Tuning a minibinder against a bacterial nucleotidyltransferase

The site on this bacterial nucleotidyltransferase poses a problem of mixed chemistry. Its helices present a phenylalanine and several small side chains among amides, arginines and glutamates, so a binder has to cover nonpolar surface while accommodating polar groups that would otherwise be in water. The structures and binding outcomes described here are all predictions, with no affinity measurements behind them.

Target sequence: MTEDIRWKQRFHNYTNALQTLTEAVELGQQRPLTKLEKQGLIQGFEFTHELGWNVLKDYLESKGFTGIIGSRDTTRLAFKNALVADGDVWMDMIKDRNQTSHTYNLDVAERIAQDILQRFYPAFVALSATMVALRNAPDPQA

Starting binder, 64 residues: MLTELERKVRTLAIEIMQEAIEDGDKDEFEMMKEKLEEYFRKNPDEELKRKAEKLVKEGEKKFA

Here is the predicted structure of the unmutated complex.
Amino acid sequence: MTEDIRWKQRFHNYTNALQTLTEAVELGQQRPLTKLEKQGLIQGFEFTHELGWNVLKDYLESKGFTGIIGSRDTTRLAFKNALVADGDVWMDMIKDRNQTSHTYNLDVAERIAQDILQRFYPAFVALSATMVALRNAPDPQA
Amino acid sequence: MLTELERKVRTLAIEIMQEAIEDGDKDEFEMMKEKLEEYFRKNPDEELKRKAEKLVKEGEKKFA
Repeated sequence: MTEDIRWKQRFHNYTNALQTLTEAVELGQQRPLTKLEKQGLIQGFEFTHELGWNVLKDYLESKGFTGIIGSRDTTRLAFKNALVADGDVWMDMIKDRNQTSHTYNLDVAERIAQDILQRFYPAFVALSATMVALRNAPDPQA
Repeated sequence: MLTELERKVRTLAIEIMQEAIEDGDKDEFEMMKEKLEEYFRKNPDEELKRKAEKLVKEGEKKFA
């Protein structure tokens, strides 16, 4: 039954993506990343964010919310429902995600990489903890 | 390093797509297809691309 719920399945995939991203983040916290390492970090961010906001959307829909259109709407509703603590950080993810096609520009790539290391990665970790708690919450009807 | 990280992300996306096909999860299949197409456009890897294309054809038949 728990494996049939859409947000829990997507959350499982999110945790695998987050684990992969964590490897790059830990390297970047030890030393400055090279140009190629920043590209991998950015790709990991794009993938993790895509899964993360869809986990939020699937969860909200499982709770009866309807009419959720896209990542910005999902993010706003998730913040209103205390699924994310810092709505501004999640909104900035959307902004930076839209700029990742311009990472040939070294200044753009550097700014996005720093946002990931300093702001976005901690927010992904916080989401993981929130959704683990929700996944493990007992169902009194079971 | 980063080449390895990029490879790991793409491999994970391929694994998720395969699982989505097995589970009948069309939405997850379509999301992974879109992400992999985007990744191969930016930085091709012929071995992983071939593997992904095989799974895309398999999923398209299943969800047709």

The binder meets the site with two helices. Its Val9, Leu12, Ala13 and Ile16 in the first, and Met32 and Tyr39 in the second, gather around target Phe47. Farther out, it forms salt bridges to target Arg6, Arg10, Glu23, Glu46 and Glu50. Each mutant makes one change to the incumbent, the best design so far.

The first change is Leu2Glu, in the binder's N-terminal loop, where the leucine has no lasting contact with the target. The mutant is expected to bind about as well as the starting design, which remains the incumbent. The glutamate finds no partner either, so the position probably faces solvent.

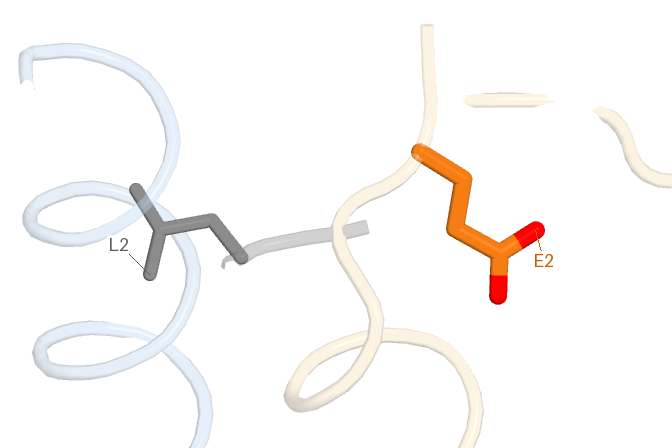
Leu2Glu, with the old binder overlaid on the new pose, the old side chain gray and the new one orange; target residues, blue in close-ups, are too distant to appear. Throughout, dashed lines are the polar contacts of just the one model drawn; the text goes by what most predictions agree on, which may be fewer bonds.

Leu2Met replaces the same unengaged leucine with a more flexible nonpolar side chain. Predicted binding is essentially unchanged, and leucine stays. Methionine also fails to settle against the target, which suggests that the interface is indifferent to the chemistry here.

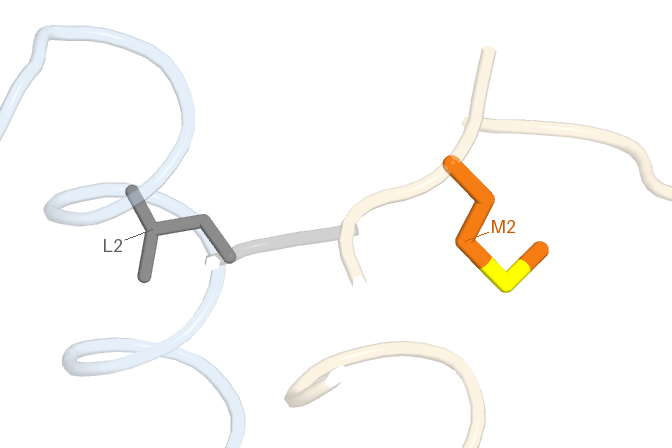
Leu2Met, with the old binder overlaid on the new pose and no target residue near enough to draw.

In the binder's second helix, Met31Glu puts an acid in place of a methionine that lies against target Arg10 and Glu50. This mutant is expected to be a much weaker binder and is dropped. The glutamate does form a salt bridge with target Arg10, but it also sits near the negative charge of Glu50. Elsewhere, the backbone hydrogen bond between binder Glu6 and target Gln43 disappears, and binder Tyr39 leaves target Phe47. Repulsion and the cost of desolvating a carboxylate probably outweigh the new ion pair.

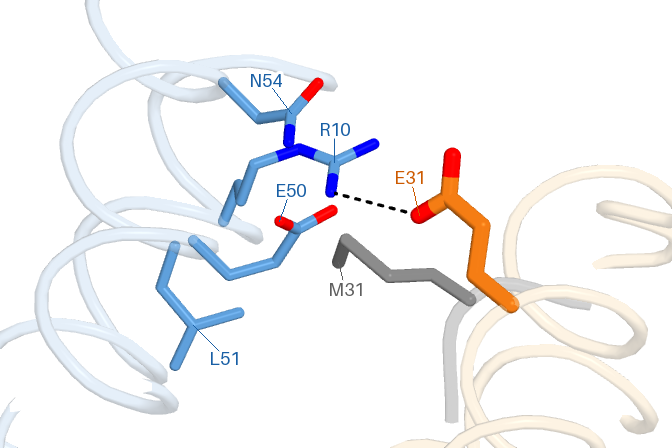
Met31Glu with target Arg10, Glu50, Leu51 and Asn54.

Ile16Arg changes a first-helix residue that rests on target Asn13 and Phe47. A much weaker binder is expected, so isoleucine is retained. The mutant cannot be placed reliably on the target, leaving no new contacts to interpret. One plausible explanation is that a charged guanidinium is poorly accommodated in the nonpolar cluster around the ring.

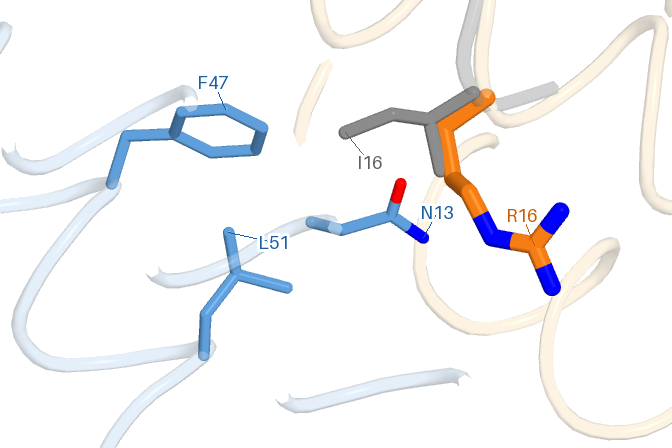
Ile16Arg with target Asn13, Phe47 and Leu51.

Ile16Tyr puts an aromatic ring at that same contact with target Asn13 and Phe47. The mutant is expected to be neither a stronger nor a weaker binder, and the incumbent stands. Tyrosine keeps both partners and adds a hydrogen bond to the backbone of target Asn13, while binder Leu12 loses touch with target Asn16 and Ala17. There seems to be room for a large uncharged residue, although the local gain may be cancelled one turn away.

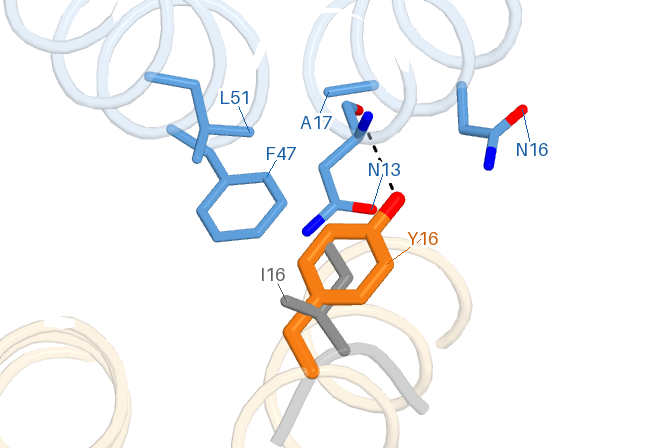
Ile16Tyr among target Asn13, Asn16, Ala17, Phe47 and Leu51.

Tyr39Gln exchanges a second-helix ring, which leans on target Gln43 and Phe47, for an amide. The result is expected to be a weaker binder and is not kept. Glutamine only grazes target Gln43 and no longer reaches Phe47, and the backbone hydrogen bond from binder Glu6 is lost. The broad face of tyrosine probably covers surface that a slimmer, polar side chain cannot.

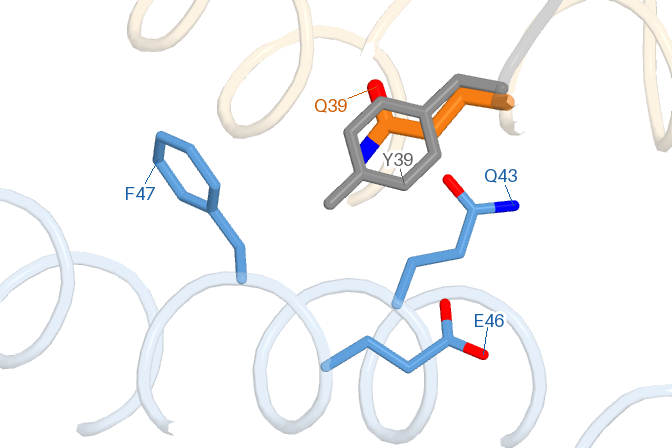
Tyr39Gln beside target Gln43, Glu46 and Phe47.

Near the beginning of the first helix, Leu5Val shortens a side chain that touches target Thr20, Ala24 and Gly40. This mutant is expected to be a stronger binder, and it becomes the incumbent. Valine stays against target Ala24 and Gly40 but gives up Thr20. A compact residue may seat more comfortably against those small neighbours, though the contacts alone do not explain the gain.

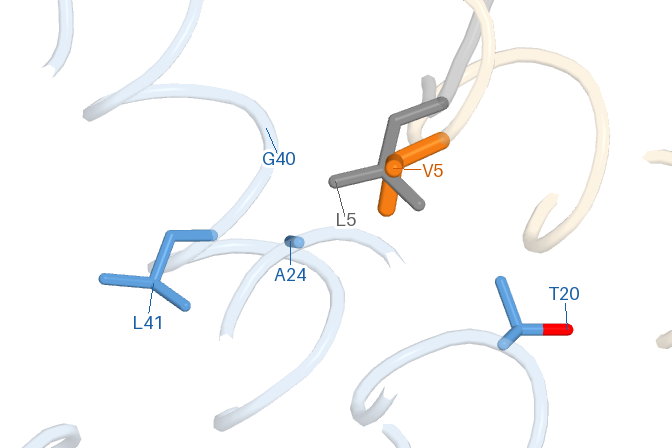
Leu5Val with target Thr20, Ala24, Gly40 and Leu41.

With Val5 now in the binder, Met32Ile introduces branching at a second-helix position that contacts target Phe47. Binding is expected to be about the same, and methionine is kept. Isoleucine meets the same ring, and a hydrogen bond appears between binder Arg10 and target Gln43. Either nonpolar shape appears adequate for this side of the phenylalanine.

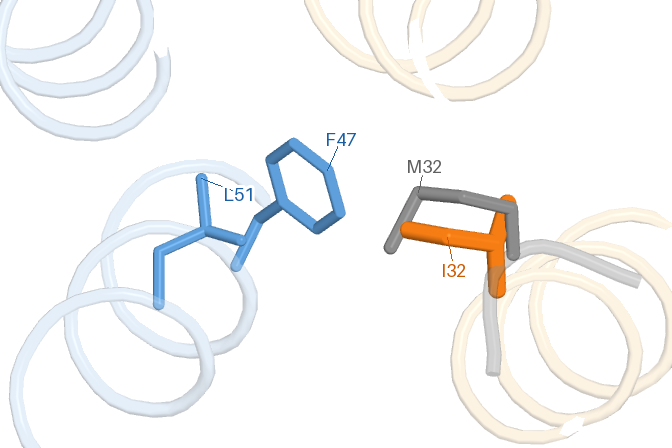
Met32Ile next to target Phe47 and Leu51.

Arg10Leu removes the charge from the binder's own Arg10, a first-helix residue in only glancing contact with target Gln43. The prediction is a weaker binder, so arginine stays. Leucine makes no persistent target contact, and binder Tyr39 comes away from target Phe47. Binder Glu38 also moves clear of the like charge on target Glu46, apparently without enough benefit to compensate. The arginine may help position the second helix, an indirect role that its slight contact would not reveal.

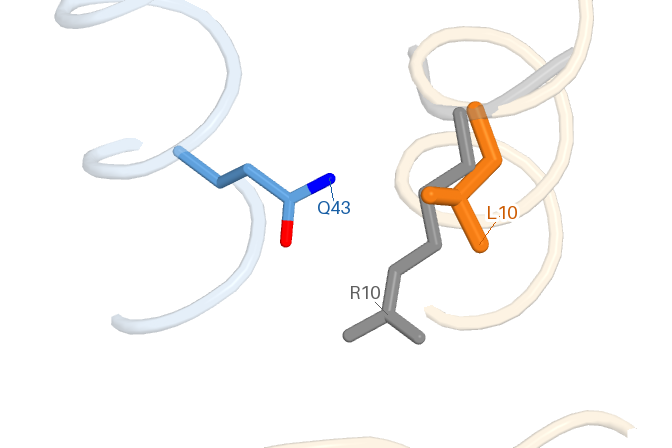
Binder Arg10Leu with target Gln43.

Ala13His enlarges a first-helix residue whose methyl group sits against target Phe47. This one is expected to be a much weaker binder and is set aside. No dependable bound arrangement emerges for it. The likely reason is steric, since an imidazole would struggle to fit a space suited to a methyl.

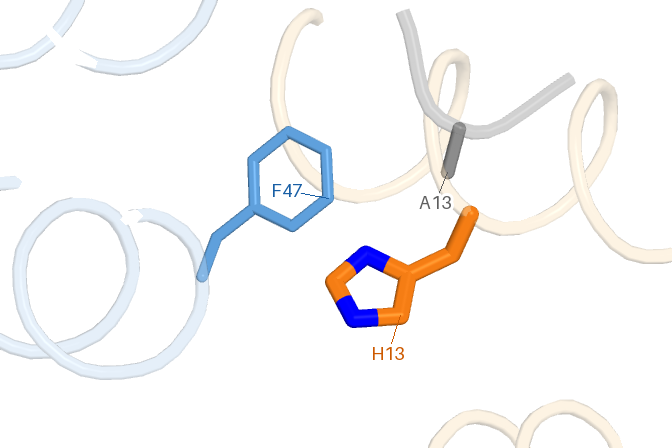
Ala13His with target Phe47.

Lys8Tyr replaces a first-helix lysine that runs along target Thr20 and Glu23 and forms a salt bridge with the latter. The mutant is expected to bind much more weakly than the incumbent, which keeps its place. Tyrosine retains only the contact with target Thr20, and the backbone hydrogen bond between binder Glu6 and target Gln43 goes as well. Lysine probably suits this edge because it offers both a hydrocarbon stem for packing and a positive tip for the carboxylate.

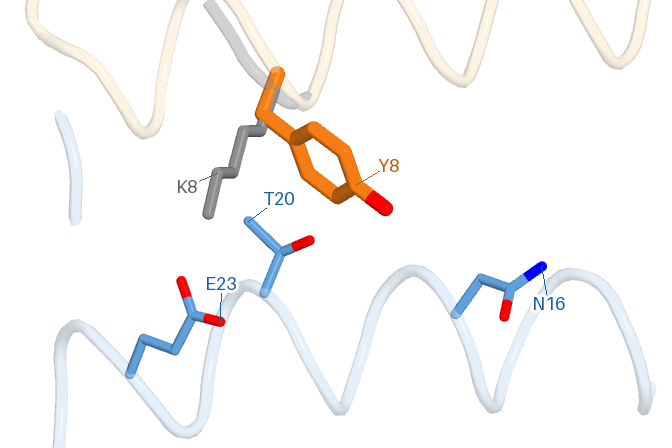
Lys8Tyr with target Asn16, Thr20 and Glu23.

Thr3Ser takes a methyl group off a residue in the binder's N-terminal loop that contacts target Leu36. The mutant is expected to be a much stronger binder and takes over as incumbent, carrying both Ser3 and Val5. Serine still touches target Leu36, and binder Glu6 gains a contact with target Gln39. Trimming the branch may let the start of the helix settle closer while preserving a hydroxyl that could cap it, although the contacts change little for so large an effect.

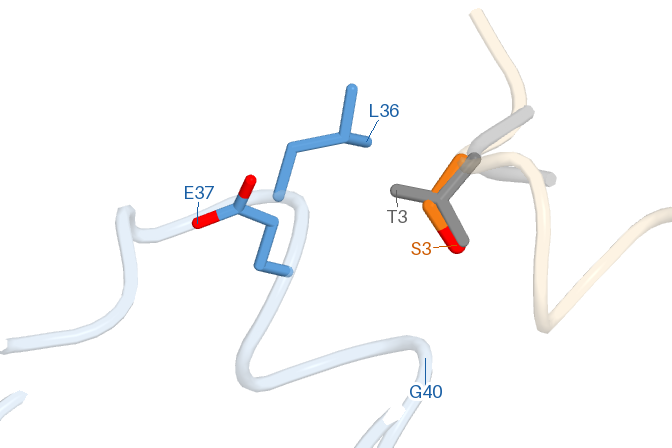
Thr3Ser with target Leu36, Glu37 and Gly40.

Asn43Phe alters the loop after the binder's second helix, where the asparagine has no consistent target partner. Compared with the new incumbent, it is expected to be a weaker binder, and it is discarded. The phenylalanine reaches target Gln39, and binder Glu6 gains a hydrogen bond to that same residue. These additions do not account for the result; perhaps the loop needs a backbone conformation that asparagine adopts more readily.

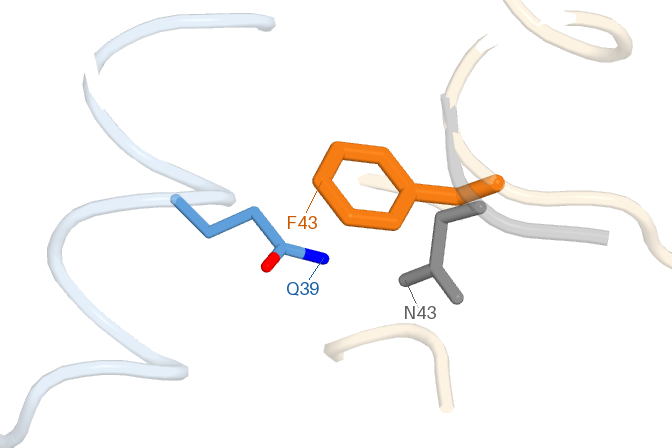
Asn43Phe with target Gln39.

Ala13Gly deletes the methyl group that the binder's first helix presents to target Phe47. A much weaker binder is predicted, and alanine remains. Glycine hardly reaches the ring. Binder Arg10 gains a hydrogen bond to target Gln43, but binder Glu6 loses its backbone bond there, and binder Met1 and Lys8 lose their packing against target Leu36 and Glu23, respectively. Glycine probably leaves a gap and loosens the helix. Taken with the histidine mutant, this points to a narrow tolerance for size.

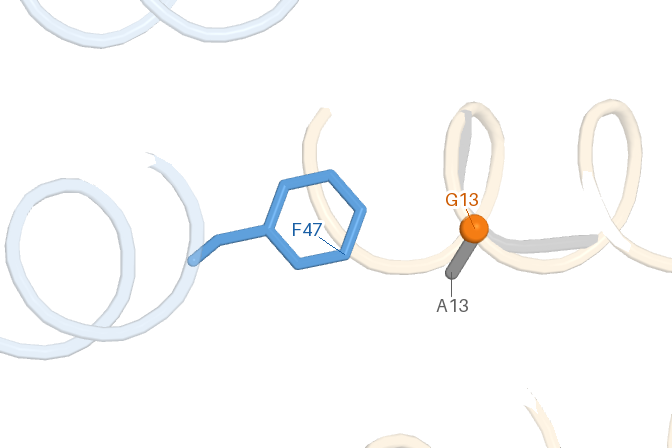
Ala13Gly with target Phe47.

Arg10Phe places an aromatic ring where the binder's arginine just brushes target Gln43. The mutant is expected to be a much weaker binder and is not carried forward. Phenylalanine makes similarly marginal contact, while the backbone hydrogen bond from binder Glu6 is lost and binder Tyr39 again parts from target Phe47. Both nonpolar replacements disturb that tyrosine, supporting the idea that arginine helps organize its surroundings.

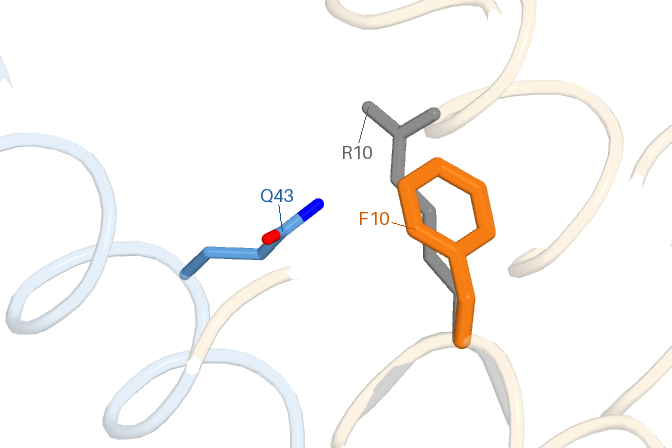
Binder Arg10Phe with target Gln43.

Leu12Val shortens a first-helix side chain that spans target Asn16, Ala17 and Phe47. The expectation is a weaker binder, so leucine is retained. Valine holds on to target Asn16 and Phe47 but misses Ala17, and binder Lys8 no longer lies snugly against target Glu23. The same substitution was favored at binder position 5, but here the reach of leucine seems to be needed.

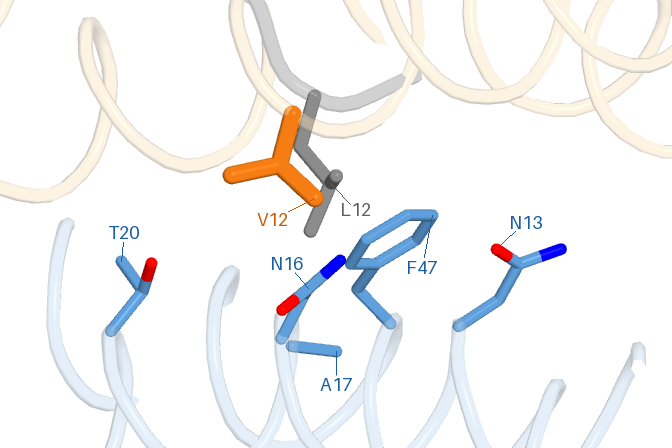
Leu12Val among target Asn13, Asn16, Ala17, Thr20 and Phe47.

Glu6Leu substitutes a hydrocarbon for the first-helix glutamate that contacts target Gln39, Gly40 and Gln43 and makes the backbone hydrogen bond to Gln43. This mutant is expected to be a much weaker binder, and the incumbent holds. Leucine still meets target Gly40 and Gln43, but the Gln39 contact and the hydrogen bond vanish, and binder Met1 leaves target Leu36. Since leucine has the same backbone atoms, the lost bond suggests that this end of the helix shifts without a polar side chain among the glutamines.

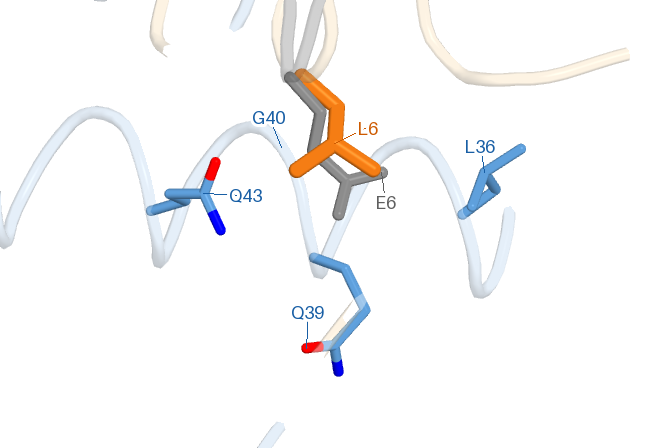
Glu6Leu with target Leu36, Gln39, Gly40 and Gln43.

The best design overall combines Thr3Ser and Leu5Val. It is expected to be a much stronger binder than the starting design, and its interface is modelled with confidence.

Final binder sequence: MLSEVERKVRTLAIEIMQEAIEDGDKDEFEMMKEKLEEYFRKNPDEELKRKAEKLVKEGEKKFA

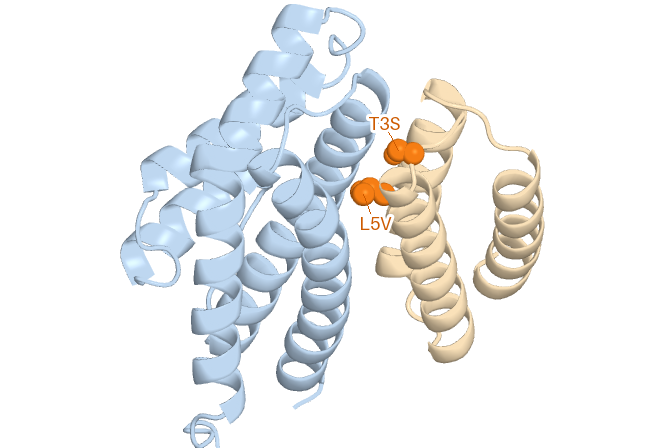
The whole final complex, with the target pale blue, the binder pale orange and the changed side chains, Ser3 and Val5, as orange spheres.

For this target, the predictions favor a closely fitted, uncharged enclosure of Phe47, built from binder Val9, Leu12, Ala13, Ile16, Met32 and Tyr39. Within it they prefer the reach of leucine at 12, the lone methyl of alanine at 13 and the ring of tyrosine at 39. There is more latitude at 16, which accepts tyrosine but not arginine, and at 32, which accepts isoleucine. Where the binder's N-terminal end meets target Ala24, Leu36 and Gly40, they favor compact side chains, serine at 3 and valine at 5, while position 2 appears to matter little.

Around the rim, the predictions favor binder Glu6 against target Gln39 and Gln43, binder Lys8 paired with target Glu23, and a neutral Met31 beside target Glu50. Binder Asp25, Glu28 and Lys35 supply salt bridges to target Arg6, Arg10 and Glu50, respectively, though no mutant tests their worth. The things to avoid are a charge in the nonpolar cluster, a new acid beside target Glu50, and hydrophobic replacements for binder Glu6, Lys8, Arg10 or Asn43, even where the original residue scarcely meets the target.